Nanobody design review: a Bacillota YqgF/RNase H-like domain-containing protein

Target sequence: MIIAIDPGRDKCGLAVVKKDLTVEYKEVVATTDLKSKVEKTQEKYQVEDLVLGDGTKSQEIKIEIEEFFKRVIIVDEAHSTLEARAIYWQDNPPTGWRRLLPTSLQTPPQPIDDYVAVILATRYLKKD

Starting nanobody: EVQLVESGGGLVQAGGSLRLSCVASGIDISDLNLAWYRQPPGNERDWVATIFNEIKLYADSVKGRFTVSRDNAKNTLYLQMNSLEPEDTATYYCWDRNNNIWGQGTLVTVSS

Modelled complex:
């Protein structure tokens, strides 16, 4: 089981993912709340490894939360948003007027940072 | 022609278990991104579970009770449903997002 974080200026994605790629938990968290949320998450899950995306706020976030983990792994975020959108639409098919457009042509109506965190976890877990 | 056929529904007592099957024909299931949905009587269709490139996601209402899996040799998607509650009563559908194809559905009734 690992925790993955998609770092961001205003919002972060947080995911808890098992080694069999089961998503145990995911949330979009305000960046200002991230430390307290990680602390609460570790009270429940006690995970050793953090997978952290390499975005522009990654170092600042790493310094803030690394104390809760044995190991922090930085991973490449390249193209993670496209994969996250695909999963988002599978879980949340468009309704109303959005049904008239291909999902490849529209942005999800809500933040998907949590789905990005899932993708980051998955990329790490599939590597030997 | 790609078809999805659900089976394994029926009447079960609360606390019981069922395993639903979704058999694909006309395409190899290993390449598909699949989901389970359910439609309770008189209500809208709700997302239950997703399998996407082996990633498994669950709606909060079924997390820990339901397990999605796939058997590539049998070209079949499964939904193992444990600790069933009356609120799980619905017609269950499998969905192939890649081809936008739904199965016909299988009815699950959970009695108290």
């Amino acid at each position: 089981m690992i925790i993955a974080i998609d770092p961001g200026r205003d919002k972060c994605g947080l995911a808890v993912v098992k080694k069999d790629l089961t998503v145990e938990y995911k949330e979009v968290v305000a960046t200002t709340d991230l430390k307290s949320k990680v602390e609460k998450t570790q009270e429940k899950y006690q995970v050793e490894d953090l997978v952290l995306g390499d975005g522009t706020k990654s170092q600042e976030i790493k310094i803030e939360i690394e104390e809760f983990f044995k190991r922090v792994i930085i991973v490449d975020e390249a193209h993670s948003t496209l994969e996250a959108r695909a999963i988002y639409w599978q879980d949340n098919p468009p309704t109303g007027w959005r049904r008239l457009l291909p999902t490849s042509l529209q942005t999800p109506p809500q933040p998907i940072d949590d789905y990005v965190a899932v993708i980051l976890a998955t990329r790490y877990l599939k590597k030997d | 022609e790609v078809q999805l056929v659900e089976s394994g529904g029926g009447l079960v007592q609360a606390g019981g278990s069922l395993r639903l099957s979704c058999v694909a024909s006309g395409i190899d299931i290993s390449d598909l991104n699949l989901a389970w949905y359910r439609q309770p009587p008189g209500n809208e269709r709700d997302w239950v579970a997703t399998i996407f490139n082996e990633i498994k996601l669950y709606a909060d209402s079924v997390k820990g009770r339901f397990t999605v899996s796939r058997d590539n040799a049998k070209n079949t998607l499964y939904l193992q449903m444990n600790s069933l509650e009356p609120e799980d009563t619905a017609t269950y559908y499998c969905w192939d997002r890649n081809n936008n194809i739904w199965g016909q559905g299988t009815l699950v009734t959970v009695s108290s």

The site combines helical target residues, including Ala86, Ile87, Gln90, Asp91, Thr122 and Lys126, with a loop and strand from Asp20 to Lys26. The nanobody's CDR2 spans both parts, while its CDR1, CDR3 and framework gather around target Gln90 and Asp91. Every structure and binding outcome here is computed, and none is measured. Numbering is sequential along each chain, not an antibody scheme. All swaps are in the nanobody, and each mutant is built on and compared with the current lead, initially the starting design.

Mutant 1. The variant with asparagine 33 to glutamine, leucine 34 to lysine, asparagine 53 to serine and tyrosine 58 to leucine is predicted to bind far worse. In the lead, backbone hydrogen bonds link Leu34 to target Gln90 and Asn53 to target Lys126, and Tyr58 rests on target Thr22. The mutant has no dependable placement, so its contacts cannot be read.

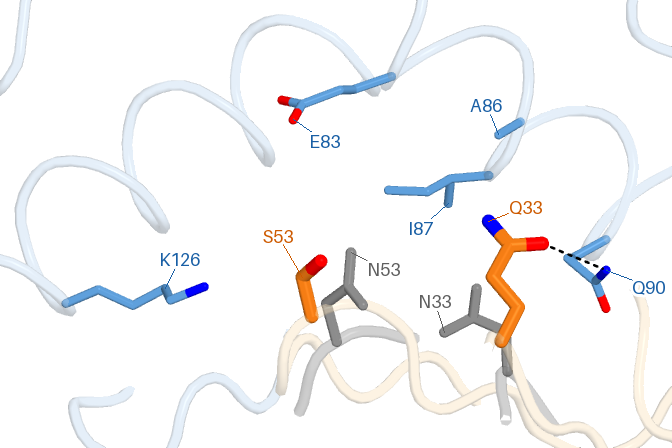
Positions 53 and 33 near target Gln90 and Lys126, with old side chains gray, new ones orange and target residues blue. These views use one predicted model apiece and draw its polar contacts as dashes; the text follows the consensus of the predictions, so the two can differ.

Mutant 2. Next come isoleucine 55 to tyrosine and leucine 57 to glutamate, both in CDR2. Predicted call: sharply reduced binding. Ile55 normally lies against target Thr122, and Leu57 against target Val23, Lys26 and Ile87. Placement becomes uncertain, perhaps because a charge suits that largely greasy patch poorly.

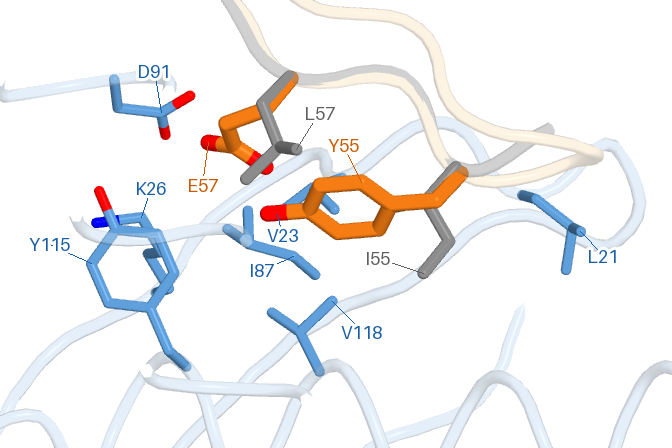
Tyr55 and Glu57, overlaid on the lead's pose, near target Val23, Lys26 and Ile87.

Mutant 3. I'd call isoleucine 55 to valine with arginine 97 to asparagine a heavy predicted loser. CDR3's Arg97 leans on target Gln90 and hydrogen-bonds to target Thr103. Both swaps shorten a contacting side chain, and no reliable complex emerges.

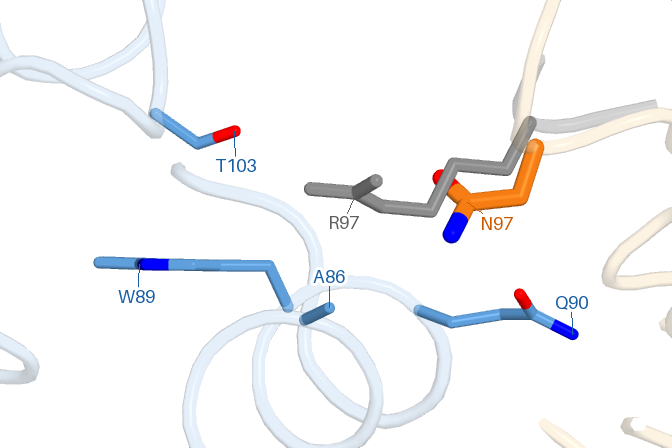
Asn97, overlaid on the lead's pose, near target Gln90 and Thr103.

Mutant 4. Threonine 50 to histidine, lysine 56 to aspartate, tryptophan 95 to tyrosine and arginine 97 to lysine give far weaker modelled binding. Three of these positions contact target Gln90, and Thr50 also hydrogen-bonds to target Asp91. A bulkier histidine may crowd that spot, but the unresolved pose cannot confirm it.

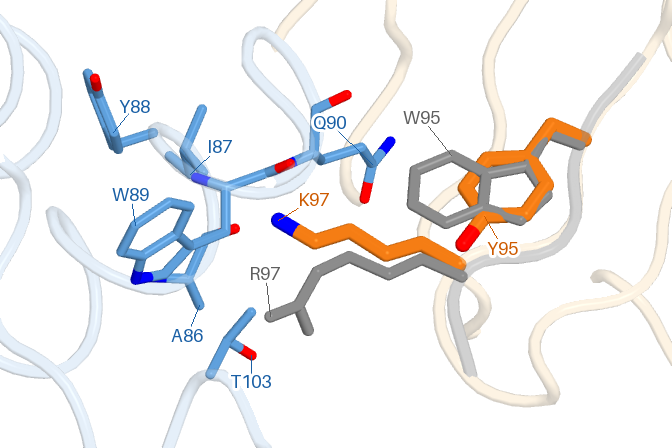
Lys97 and Tyr95, overlaid on the lead's pose, near target Trp89 and Gln90.

Mutant 5. This one takes leucine 34 to asparagine, lysine 56 to tyrosine, leucine 57 to asparagine and arginine 97 to methionine. The prediction is much weaker binding, with no settled pose. Lys56 pairs backbone to backbone with target Leu21 and Val23, and losing the hydrophobic Leu57 beside it may undermine that pairing.

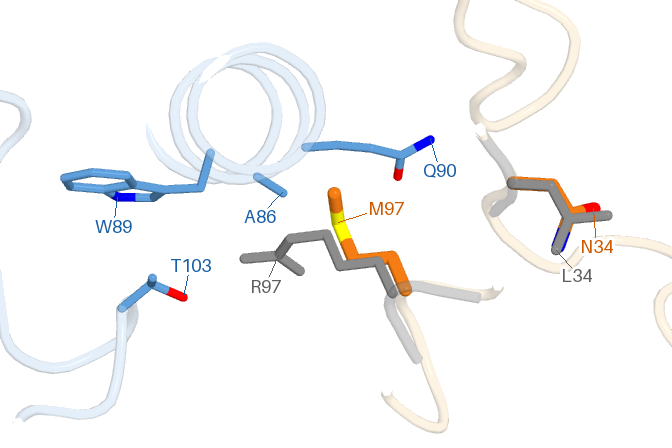
Met97 and Asn34, overlaid on the lead's pose, near target Gln90 and Thr103.

Mutant 6. I'd rate asparagine 33 to histidine, alanine 35 to asparagine, isoleucine 55 to leucine and lysine 56 to methionine a large predicted loss. The two CDR1 residues only graze target Gln90, and the CDR2 swaps roughly preserve size. The old contacts do not explain why the model cannot place this mutant.

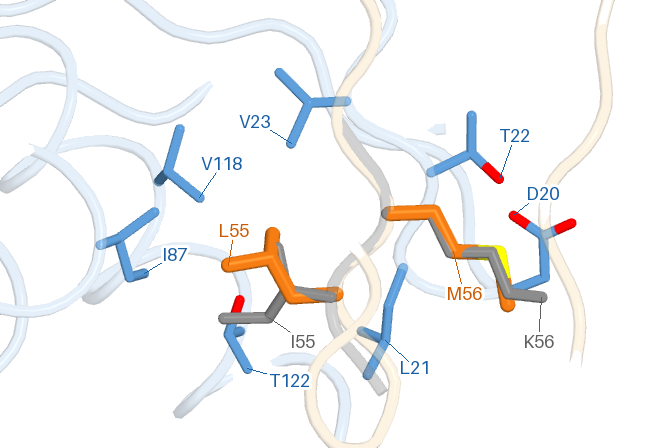
Leu55 and Met56, overlaid on the lead's pose, near target Leu21, Val23 and Thr122.

Mutant 7. With phenylalanine 52 to glutamate, isoleucine 55 to valine, lysine 56 to isoleucine and leucine 57 to tyrosine, expected binding is far worse. Phe52 covers target Ala86 and Ile87, which offer a carboxylate no partner. That may contribute, though much of CDR2 changes at once and no clear pose remains.

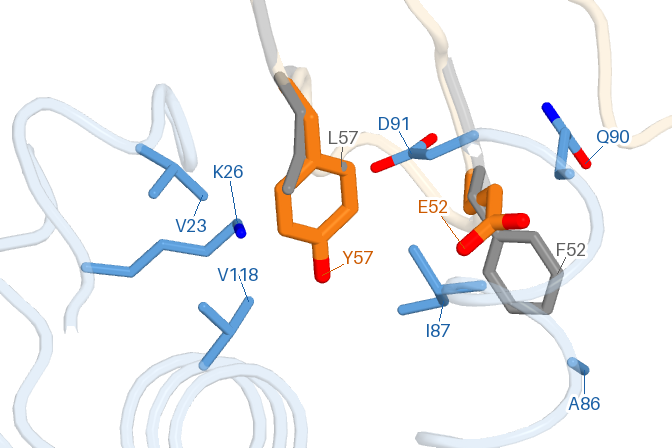
Tyr57 and Glu52, overlaid on the lead's pose, near target Val23, Ala86 and Ile87.

Mutant 8. Here the swaps are leucine 34 to methionine and phenylalanine 52 to tryptophan. Predicted call: a steep drop, without a trustworthy pose. Methionine keeps the backbone that bonds to target Gln90, so I suspect the larger indole fits poorly over target Ala86 and Ile87.

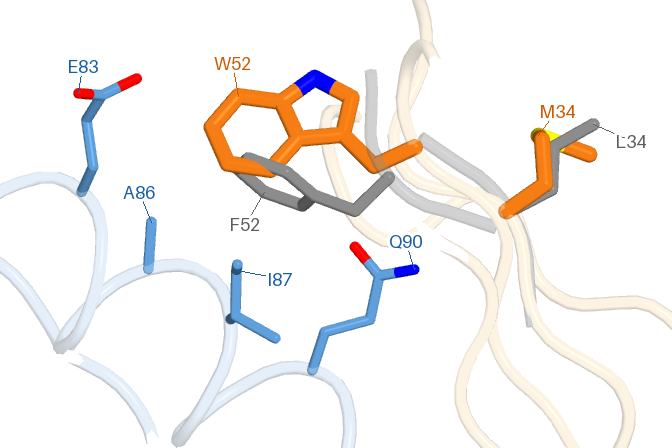
Trp52 and Met34, overlaid on the lead's pose, near target Ala86, Ile87 and Gln90.

Mutant 9. I'd call aspartate 31 to lysine, phenylalanine 52 to tyrosine, asparagine 53 to glutamate and tyrosine 58 to glycine a predicted winner. Glu53 replaces a backbone hydrogen bond with a salt bridge to target Lys126, a plausible source of the gain. Tyr52 still covers target Ala86 and Ile87, Gly58 gives up target Thr22, and position 31 has no consistent contact either way. Elsewhere, Trp47 gains a hydrogen bond to target Asp91, and Leu57 reaches target Tyr115. All four swaps carry forward.

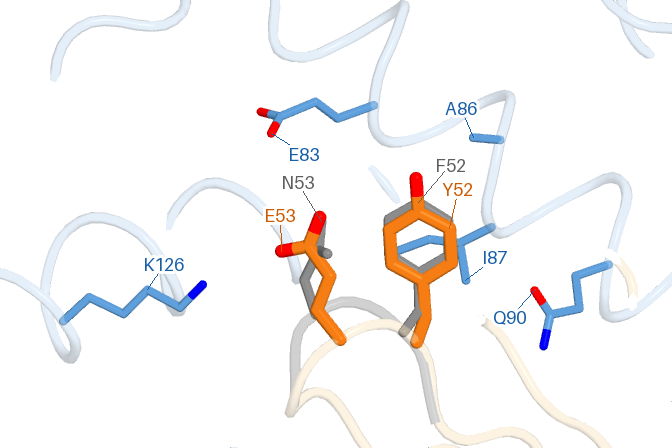
Tyr52 and Glu53 near target Ala86, Ile87 and Lys126.

Mutant 10. The variant with alanine 35 to glycine and aspartate 96 to glycine is predicted to bind better. Both glycines only brush target Gln90, but removing side chains may let their neighbors settle closer. Tyr37 and the Trp95 backbone gain hydrogen bonds to Gln90, and Trp95 meets target Pro93. Hydrogen bonds from Leu34, Trp47 and Lys56 to target Gln90, Asp91 and Asp20, respectively, disappear. This becomes the current lead.

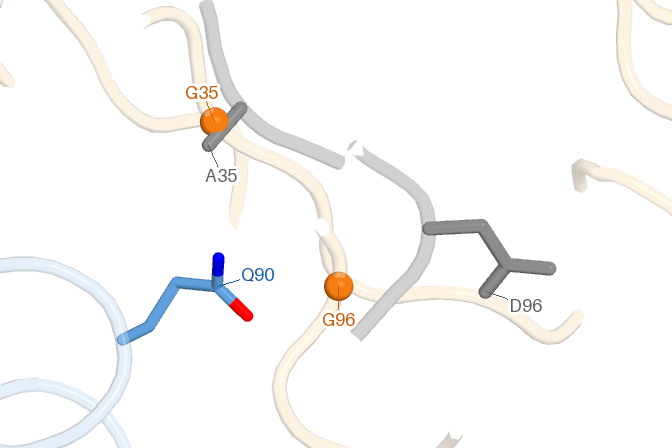
Gly35 and Gly96 beside target Gln90.

Mutant 11. Next are threonine 50 to glycine and arginine 97 to leucine. Predicted call: greatly reduced binding, with placement uncertain. Glycine lacks the hydroxyl Thr50 offers target Asp91. Leucine puts a purely hydrophobic group where Arg97 contacts target Trp89, Gln90 and Thr103.

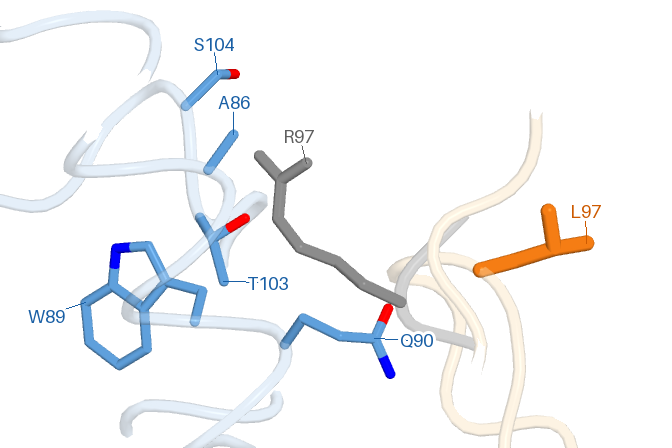
Leu97, overlaid on the lead's pose, near target Trp89, Gln90 and Thr103.

Mutant 12. I'd call threonine 50 to isoleucine with arginine 97 to valine a major predicted loser. Isoleucine keeps threonine's branching but cannot hydrogen-bond to target Asp91 through its side chain. The pose is again unreliable, consistent with a need for that hydroxyl, although position 97 also changes.

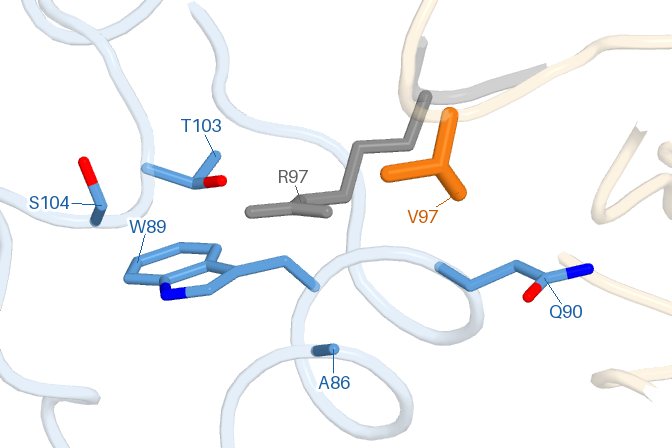
Val97 near target Trp89, Gln90 and Thr103.

Mutant 13. The asparagine 33 to glutamine, glutamate 54 to tyrosine variant binds far worse in the model. Asn33 only skims target Gln90, and Glu54 skims target Asp20, Leu21 and Lys126. Such faint contacts do not account for the loss of a defined pose.

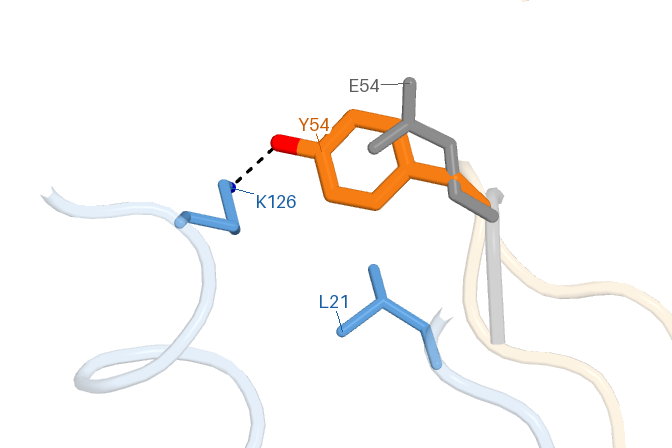
Tyr54 near target Leu21 and Lys126.

Mutant 14. This pairs leucine 34 to lysine with isoleucine 55 to tyrosine. The forecast is much poorer binding, with no convincing placement. Leu34 has little target contact in the current lead, but lysine could disturb the nanobody's own packing. Tyrosine may also fit poorly where Ile55 meets target Thr122.

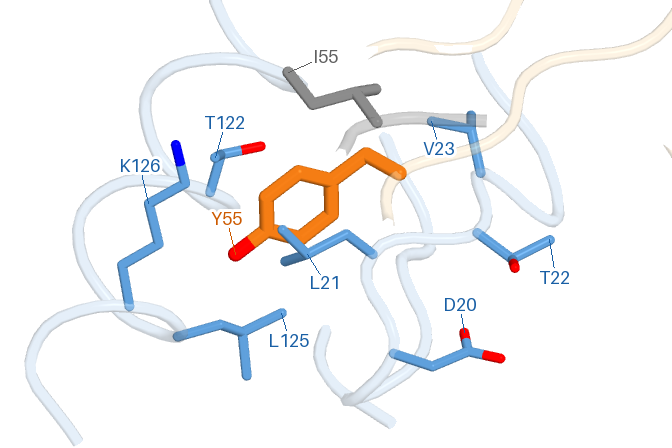
Tyr55, overlaid on the lead's pose, near target Leu21 and Thr122.

Mutant 15. I'd judge glycine 35 to arginine with tyrosine 52 to isoleucine a large predicted setback. The nanobody shifts: Arg35 hydrogen-bonds to the backbone of target Gln90, and Ile52 leaves target Ala86 to lie on Ile87, Gln90 and Asp91. Glu54 gains a salt bridge to target Lys126, but Tyr37 loses its bonds to Gln90 and its contact with target Pro93. The new contacts apparently cannot replace that anchor.

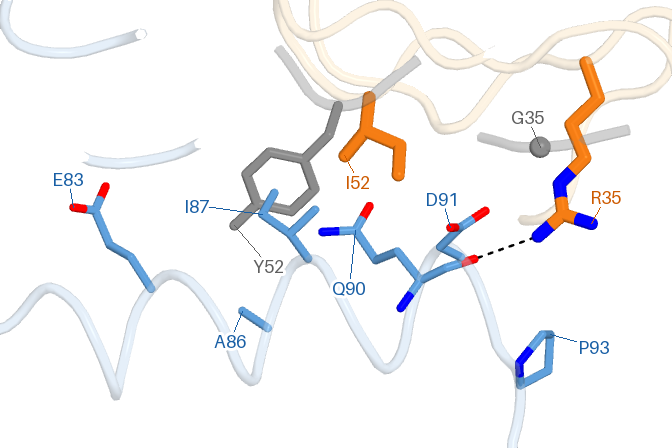
Ile52 and Arg35 near target Ile87, Gln90, Asp91 and Pro93.

Mutant 16. Glycine 35 to alanine, tyrosine 52 to phenylalanine, isoleucine 55 to histidine and lysine 56 to asparagine yield far worse predicted binding and no firm pose. The first two restore starting residues that supported a complex. Suspicion therefore leans toward the others, which sit against target Thr122 and the target's Leu21 loop.

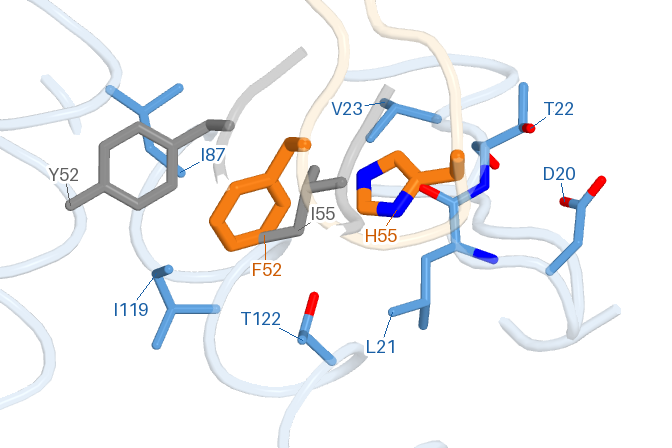
Phe52 and His55, overlaid on the lead's pose, near target Ile87 and Thr122.

Mutant 17. The swaps are glycine 58 to phenylalanine and arginine 97 to lysine. Predicted call: enhanced binding. Phe58 puts a ring back on target Thr22, and Lys56 regains its hydrogen bond to the target's Asp20 backbone. Lys97 drops arginine's contacts with target Trp89 and Thr103 and only grazes target Gln90, which Trp95 no longer packs against. The ring plausibly drives the gain, and arginine's contacts appear dispensable here. Both swaps are kept.

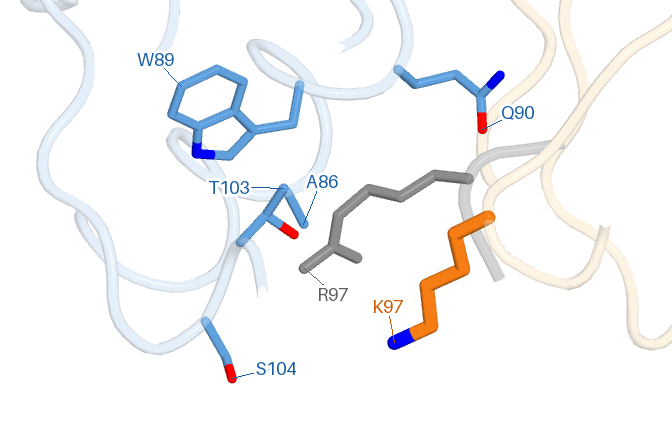
Lys97 near target Trp89, Gln90 and Thr103.

Mutant 17 is the best design overall, with a confidently modelled interface and far better predicted binding than the start. It carries Lys31, Gly35, Tyr52, Glu53, Phe58, Gly96 and Lys97.

Final nanobody: EVQLVESGGGLVQAGGSLRLSCVASGIDISKLNLGWYRQPPGNERDWVATIYEEIKLFADSVKGRFTVSRDNAKNTLYLQMNSLEPEDTATYYCWGKNNNIWGQGTLVTVSS

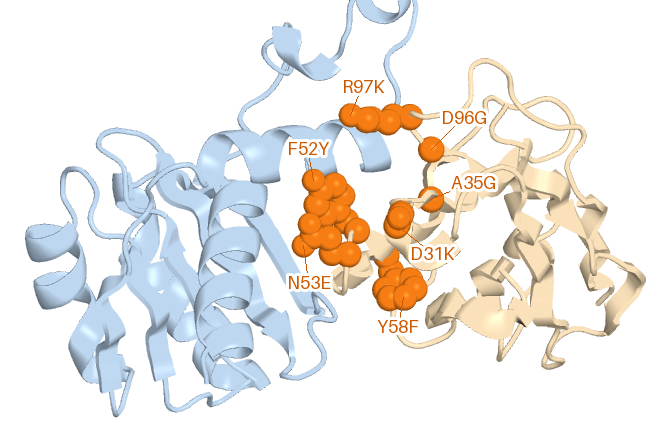
The whole final complex, target pale blue and nanobody pale orange, with side chains that differ from the start as orange spheres.

No swap is tested alone, so this target's preferences are inferences. Around target Gln90, Asp91 and Pro93, the predictions favor the nanobody's aromatic Tyr37, Trp47, Trp95 and Trp102, a small hydroxyl side chain at 50, and glycines at 35 and 96. Along CDR2 they favor tyrosine or phenylalanine at 52 over target Ala86 and Ile87, an acid at 53 facing target Lys126, and a ring at 58 on target Thr22. They also favor keeping Ile55 on target Thr122, Lys56 paired with the target loop, and Leu57 in its largely hydrophobic patch.

The predictions argue against replacing Thr50, Ile55, Lys56 or Leu57, since every mutant that does so fares far worse. They also discourage bulk at 35, glutamate, isoleucine or tryptophan at 52, and uncharged residues at 97.